# Shaping a minibinder against a trypanosomatid acylphosphatase

The target was an acylphosphatase from Trypanosomatidae.

Target sequence: MSESLVQYRIFVSGHVQGVFYRKYTALEAAKLGVAGFVRNLPDGRVEISAEGTKDQVEALVKWCHTGPPKAKVESVDVEDCTGMTPQGDGADATATPPAKSFVVIR

Starting binder sequence: QEEEEEIVEAFFAILNEAEEDDDDLDNPEAFEDFVVDVVKSFSKKAKKRVVKYGKKFAKKLSKKAKKSKKAAILLNALLIAILKIEKMLKKQ

Predicted structure:
């Protein structure tokens, strides 16, 4: 019996770019079994898409408040996007397959 | 153990995907810390595997270091990290 997956979008603010935040996130996601991606935003934040069981994804969110040793995390903003998909024209476009891995985006 | 091996492979994949235009690599101290922090929790066997892989990766970086100041700085940080890991192995 498969467990239900959740999807969170996480935005991390502070001194969080140029400190290996994305790479530490990718490794933490691998340890937790969380799929998705992480990227730097032009505004200085880090954006994470995290998909997994609720326990797995919430553990990643908890880690995000600390981050890498050289990061200074000022805020972590979380949006529950479970069941949401990229905008499309058809009803079938509302379902997105879960991500199978966690990737760092440049 | 299978879980540790997957984490080690993820770590190697992250290192292999590092490129010249990666802004994290502008911070060699953070790179050194990343390698050391990740590896300190690995088993003795996994630490030895990281050292072997790291030395091969250093050879790859040494070729790039001839034409890139960023690669030369990264190479130095990697060699320091390897020495720290080897020191950990002697304490076990």
């Amino acid at each position: 019996m498969s467990e239900s997956l959740v999807q969170y979008r996480i935005f991390v603010s502070g001194h969080v770019q140029g400190v290996f935040y994305r790479k530490y996130t990718a490794l933490e996601a691998a340890k937790l079994g969380v799929a998705g991606f992480v990227r730097n935003l032009p505004d200085g934040r880090v954006e994470i898409s995290a998909e997994g069981t609720k326990d797995q994804v919430e553990a990643l969110v908890k880690w995000c408040h600390t981050g890498p040793p050289k990061a200074k995390v000022e805020s972590v903003d979380v949006e529950d996007c479970t069941g949401m998909t990229p905008q499309g024209d058809g009803a079938d476009a509302t379902a997105t397959p879960p991500a199978k891995s966690f990737v760092v985006i440049r | 153990q299978e879980e540790e091996e997957e984490i080690v492979e993820a770590f190697f994949a992250i290192l292999n995907e590092a490129e010249e235009d990666d802004d994290d690599l502008d911070n060699p101290e953070a790179f050194e810390d990343f390698v050391v922090d990740v590896v300190k929790s690995f088993s003795k066997k996994a630490k030895k595997r990281v050292v072997k892989y790291g030395k091969k990766f250093a050879k790859k970086l040494s070729k790039k270091a001839k034409k890139s100041k960023k690669a030369a700085i990264l190479l130095n940080a990697l060699l320091i990290a390897i020495l720290k890991i080897e020191k950990m192995l002697k304490k076990q």

All structures were computer-generated, and the effects on binding were predicted from them rather than measured.

## The acidic loop and its flanking helices

Round 1 introduced D21E/F34I, which was predicted to hold the target far more weakly than the parent, the best design to that point. In the parent, the binder's loop residue D21 formed a salt bridge with target R106, while F34 in helix 2 lay against target F20, K23 and Y24. The variant could not be placed reliably. Isoleucine may have been a poor substitute for a broad ring between two aromatic residues, although D21E could have contributed.

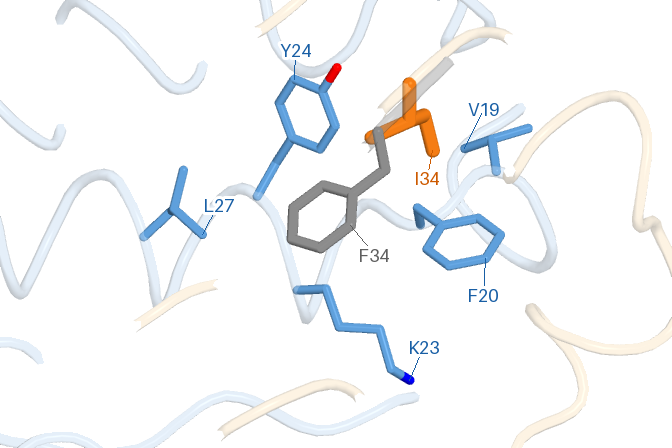
F34I beside target V19, F20, K23, Y24 and L27, with the old side chain in gray, the new one in orange and target residues in blue. Only one of the repeated predictions is pictured each time, with dashes for its possible hydrogen bonds; the discussion ignores those that don't recur across predictions.

Swapped into the parent in round 2, A10M/D26K/A30D improved predicted binding and was carried forward. In helix 1, the binder's A10 had only grazed the target, whereas the long, flexible methionine reached target A26, L27, A30 and F102. In helix 2, binder position 30 had rested on target F20, and as aspartate it formed a salt bridge with target K70. Loop position 26 made no lasting contact either way. Added nonpolar contact and charge pairing were both plausible sources of the gain.

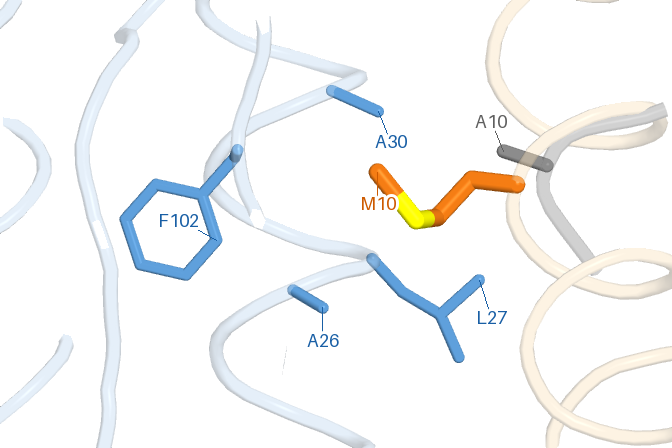
A10M beside target A26, L27, A30 and F102.

With I7L/E17L in helix 1, the round 3 binder was expected to underperform the parent. Binder I7 had touched target K31, and leucine reached target L27 and A30 as well. Binder E17's faint contact with target V104 disappeared, as did a hydrogen bond from binder D23 to the backbone of target G18. Wider contact at position 7 thus did not ensure improvement.

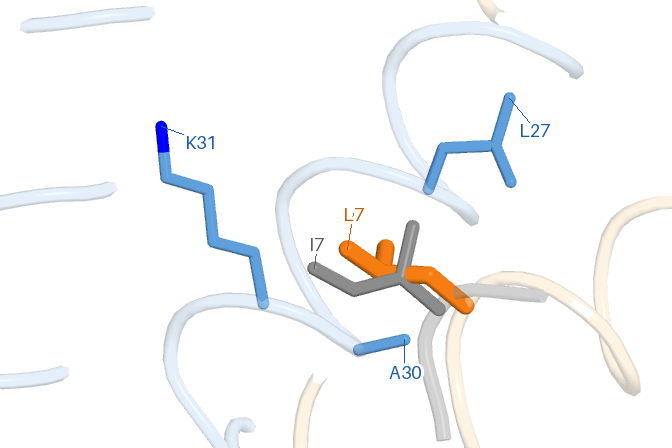
I7L beside target L27, A30 and K31.

For I14F/D24V/D33Y in round 4, the prediction was essentially no change, and the parent was retained. The binder's D24 had hydrogen-bonded to the backbone of target G18, V19 and F20 and paired with target R22 and K23; valine kept only a nonpolar contact with F20. However, binder F14 added target V104 to its contacts with K23 and L27, and binder Y33 replaced a salt bridge to target K70 with packing against P69 and K70. The new rings may have offset the lost polar bonds.

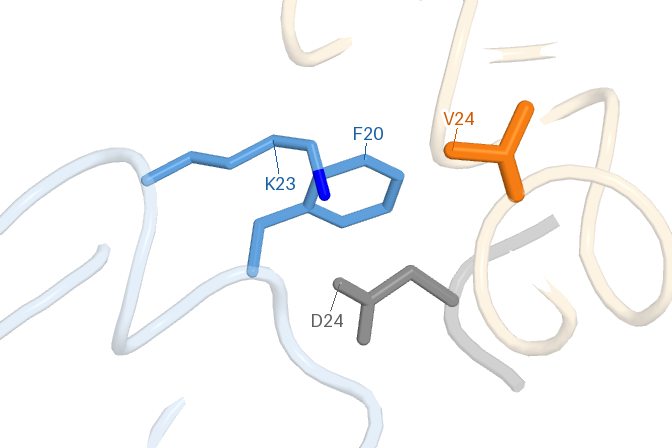
D24V beside target F20 and K23, with the old binder superimposed on the new pose.

## Helix 1 along the target's helix

In round 5, adopting I14K/E17Q was predicted to weaken binding greatly. Binder I14 had packed against target K23 and L27, whereas lysine instead hydrogen-bonded to the backbone of target F102. Binder Q17 did not keep the light touch on target V104. A positive charge probably suited the partly nonpolar, partly basic site at position 14 poorly, though its effect was not isolated.

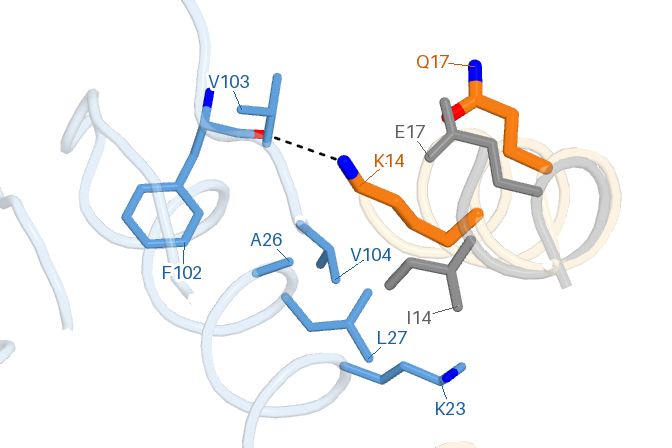
I14K/E17Q beside target K23, A26, L27, F102, V103 and V104.

Introduced in round 6, F11I/E17Q sharply impaired modelled binding. Binder F11 and E17 had merely brushed target L27 and V104, respectively, and neither replacement made steady contact. Such small changes did not explain so large a loss. All the variants replacing E17 had fared worse, suggesting a role for its negative charge, but each carried another mutation.

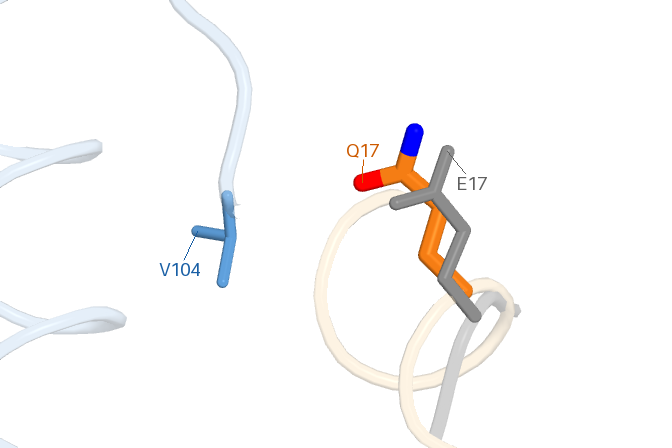
E17Q beside target V104.

The round 7 binder, carrying I7Q/M10Q, was expected to track the parent closely and was not adopted. Binder position 7 lost its contact with target K31, and position 10 retained only target A30 from its nonpolar patch. The contacts did not account for this tolerance, which cautioned against crediting methionine alone for round 2.

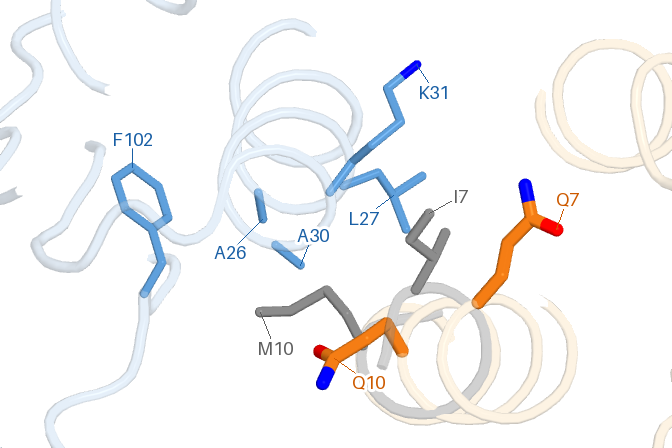
I7Q/M10Q beside target A26, L27, A30, K31 and F102.

The prediction for I7E/D33E in round 8 was a gain, and this variant became the parent. Binder E7 lay against target L27 as well as K31, while E33 preserved the salt bridge to target K70. Binder E6 now met target A30, and F11 settled against target L27. Helix 1 appeared to sit more snugly, perhaps helped by an acid near the target's lysine, although no salt bridge appeared there.

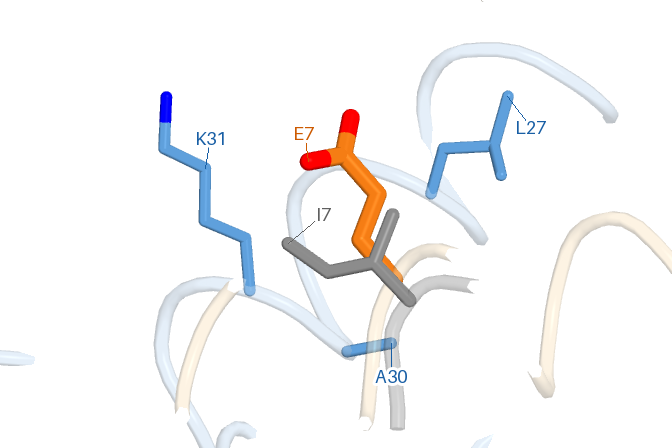
I7E beside target L27, A30 and K31.

Round 9 brought Q1S/F11L, with which the target was predicted to be held more weakly. The binder's first residue stayed clear of the target in both forms. Leucine at binder position 11 only skimmed target L27, where phenylalanine had packed, and binder E7 also lost L27. The smaller side chain probably supported this part of the interface less well.

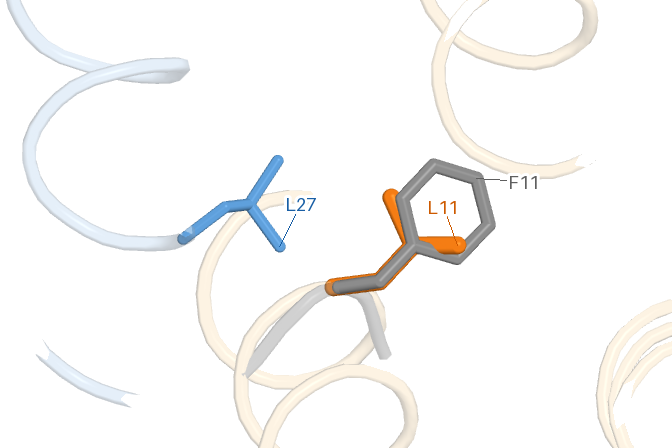
F11L beside target L27.

Placed in the parent in round 10, F11L/E32M severely reduced predicted binding. Binder position 32, in helix 2, made no steady contact before or after. Binder L11 and E7 again drew away from target L27, while binder E6 lost target A30 and binder D23 lost its hydrogen bond to target N40. The recurring pattern strengthened the case for phenylalanine, though the deeper loss may have involved E32M.

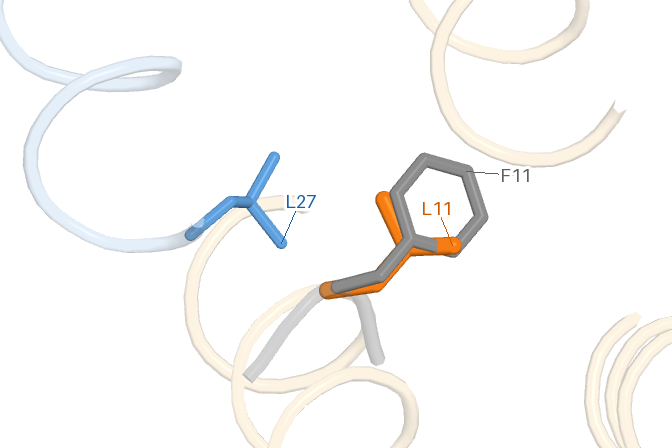
F11L beside target L27.

## The loop and helix 2 around target F20

With E6M/D24N/L25F, the round 11 binder was expected to fall far behind the parent. Asparagine resembles aspartate but lacks its charge, and binder N24 kept just a hydrogen bond to target K23 in place of the earlier backbone bonds and salt bridges. Binder positions 6 and 25 also lost target A30 and F20, respectively. The loop and helix 1 therefore seemed to have loosened together.

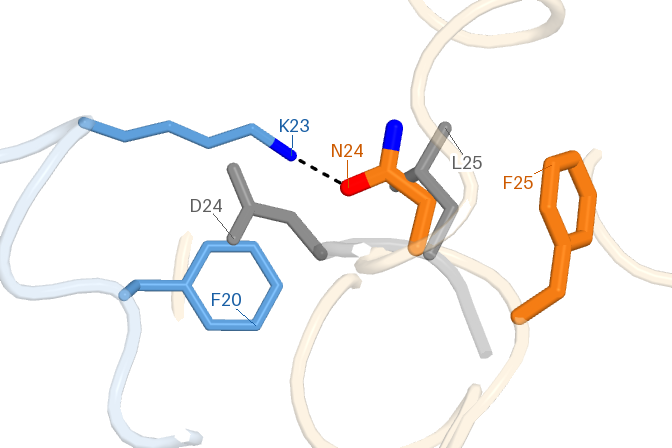
D24N/L25F beside target F20 and K23, with the old binder superimposed on the new pose.

For F34R/D37H in round 12, the computed outcome was a large loss. Binder F34 had nestled among target F20, K23, Y24 and L27, and binder D37 had hydrogen-bonded to Y24. No trustworthy arrangement emerged for the variant. Arginine probably fitted poorly in a largely nonpolar site bordered by lysine, and replacing D37 may have compounded the problem.

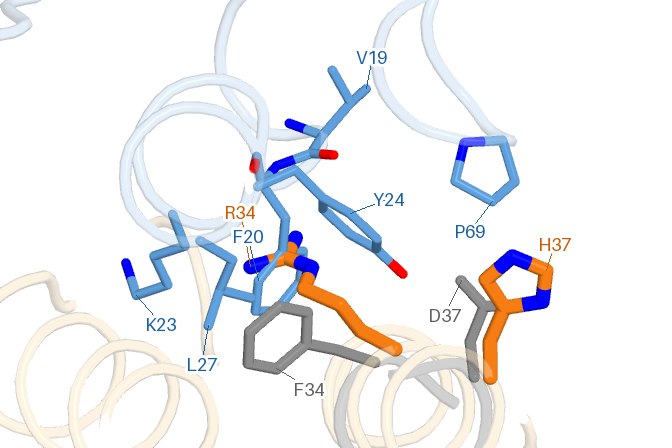
F34R/D37H beside target V19, F20, K23, Y24, L27 and P69, with the variant superimposed on the earlier design's pose.

## Helix 1 and the loop together

With E7R/D22P/E33D in round 13, the target was predicted to be held about equally tightly, so the parent stood. Binder R7 kept target K31 but not L27, and binder D33 still paired with target K70. Proline removed binder D22's salt bridges to target R22 and K23, but the neighbouring D21 took up both partners. The run of acidic residues apparently gave the loop some redundancy.

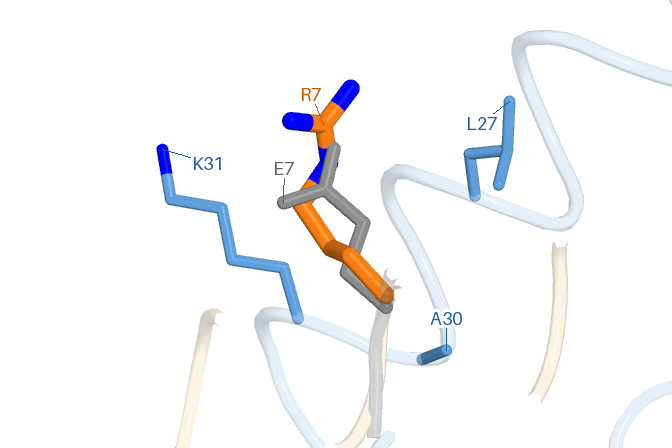
E7R beside target L27, A30 and K31.

Substituted in round 14, M10I/D22Q greatly impaired predicted binding. Binder D21 again took over the salt bridges lost at position 22. Binder I10 reached only target A30, and binder E6 and E7 lost their packing on the target. Since glutamine at position 10 had been tolerated with equally limited contact, isoleucine's branching near the backbone may have unsettled helix 1, though D22Q could not be excluded.

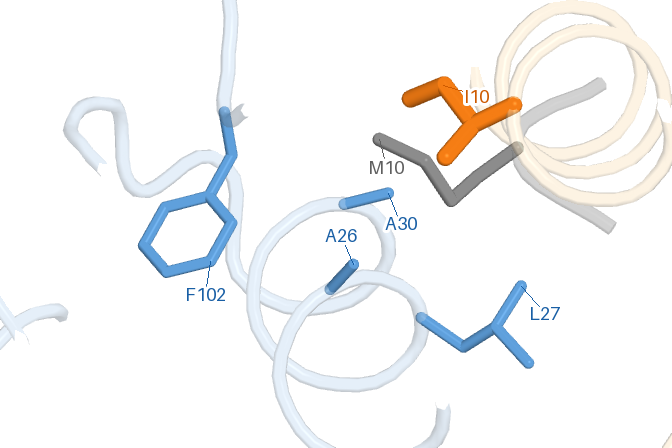
M10I beside target A26, L27, A30 and F102.

Carrying E6Y/D24H, the round 15 binder was expected to trail the parent by a wide margin. Binder Y6 maintained contact with target A30, but H24 merely leaned on target F20, without aspartate's hydrogen bonds or salt bridges. Binder D22 also lost target R22, and binder M10 lost target F102. Histidine seemed unable to replace a compact anion among backbone amides and basic side chains.

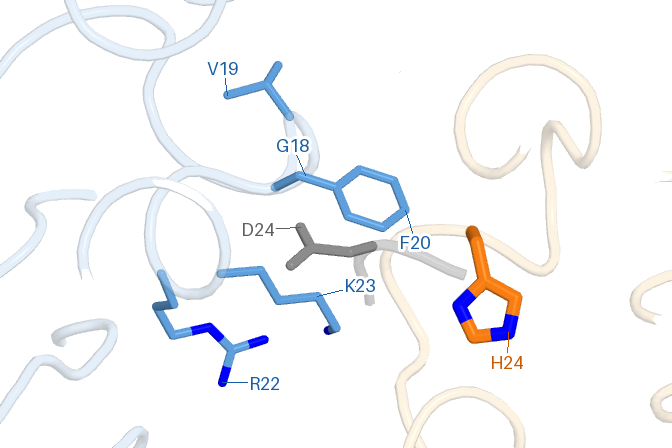
D24H beside target G18, V19, F20, R22 and K23.

The prediction for E6I/D24Y in round 16 was a large loss. Binder I6 no longer met target A30, binder Y24 retained only target F20, and binder M10 slipped from target A26 and F102. Every replacement of D24 had stripped away its polar network, but the heavy losses all included a mutation at E6, and the valine variant had held level. D24 thus appeared valuable without being demonstrably indispensable.

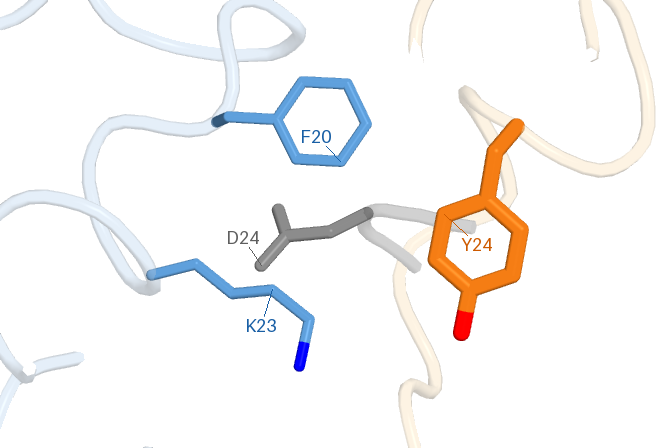
D24Y beside target F20 and K23, with the old binder superimposed on the new pose.

## The helices near target L27 and K31

In round 17, adopting I14M/F34L was predicted to weaken binding drastically. Binder I14 and F34 had both packed against target K23 and L27, and the variant yielded no dependable pose. Although both replacements were hydrophobic, the shared site seemed to require a particular shape. Every variant lacking F34 had behaved this way, albeit always with a second mutation.

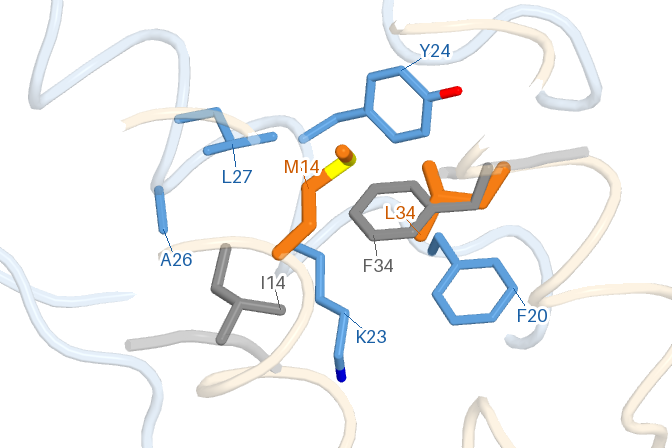
I14M/F34L beside target F20, K23, Y24, A26 and L27.

Swapped into the parent in round 18, E3A/A77G improved modelled binding and was kept. Near the start of helix 1, binder E3 had scarcely reached target K31, whereas alanine packed against it. Binder position 77, in helix 4, had no steady target contact either way. The small methyl group may have allowed a closer approach, although an indirect effect of glycine remained possible.

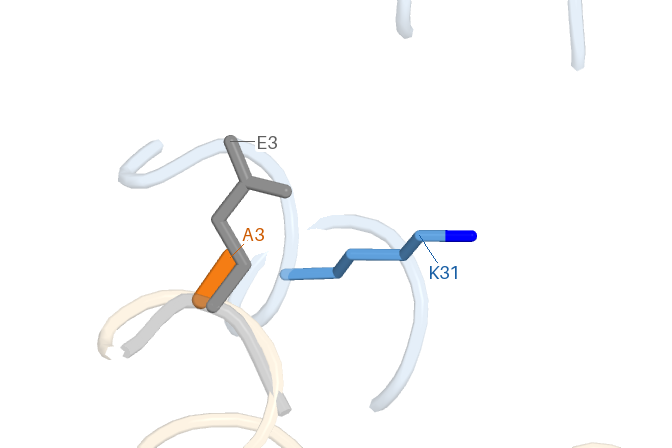
E3A beside target K31.

## What the target wants from a binder

The best design came from round 18 and carried E3A/E7/A10M/D26K/A30D/D33E/A77G, with E7 arising from I7E. Its interface was modelled with confidence, and it was predicted to bind far better than the starting design.

Final binder sequence: QEAEEEEVEMFFAILNEAEEDDDDLKNPEDFEEFVVDVVKSFSKKAKKRVVKYGKKFAKKLSKKAKKSKKAAILLNGLLIAILKIEKMLKKQ

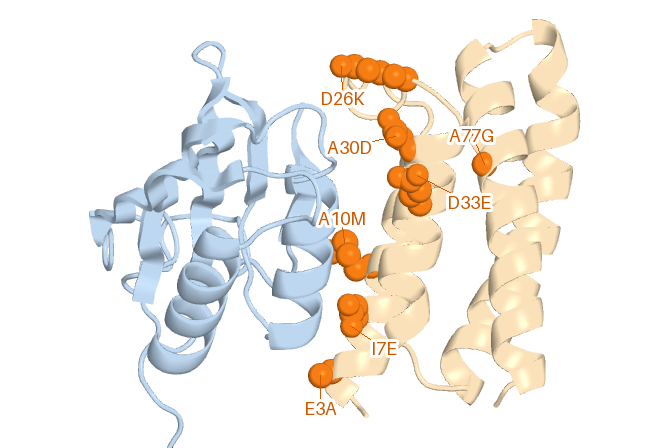
The final complex, with the target in pale blue, the binder in pale orange and side chains that differ from the start as orange spheres.

The predictions favored nonpolar cover for target F20, Y24 and L27, provided by phenylalanine at binder positions 11 and 34, isoleucine at 14, leucine at 25 and valine at 38. Along helix 1, they favored unbranched methionine at position 10 and accommodated alanine at 3 and glutamate at 6 and 7, although position 7 was permissive.

They also favored acids against the target's basic and polar groups. Binder D21 to D24 engaged target R22, K23, N40 and R106, with D24 also binding the backbone of G18 to F20. Binder D30 and E33 paired with target K70, and binder D37 bonded to target Y24.

Because mutations came in combinations, the cautions remained inferences. The predictions argued against exchanging binder F11 or F34 for aliphatic residues, placing positive charge at 14 or 34, putting isoleucine at 10, removing E17, or replacing E6 and D24 together.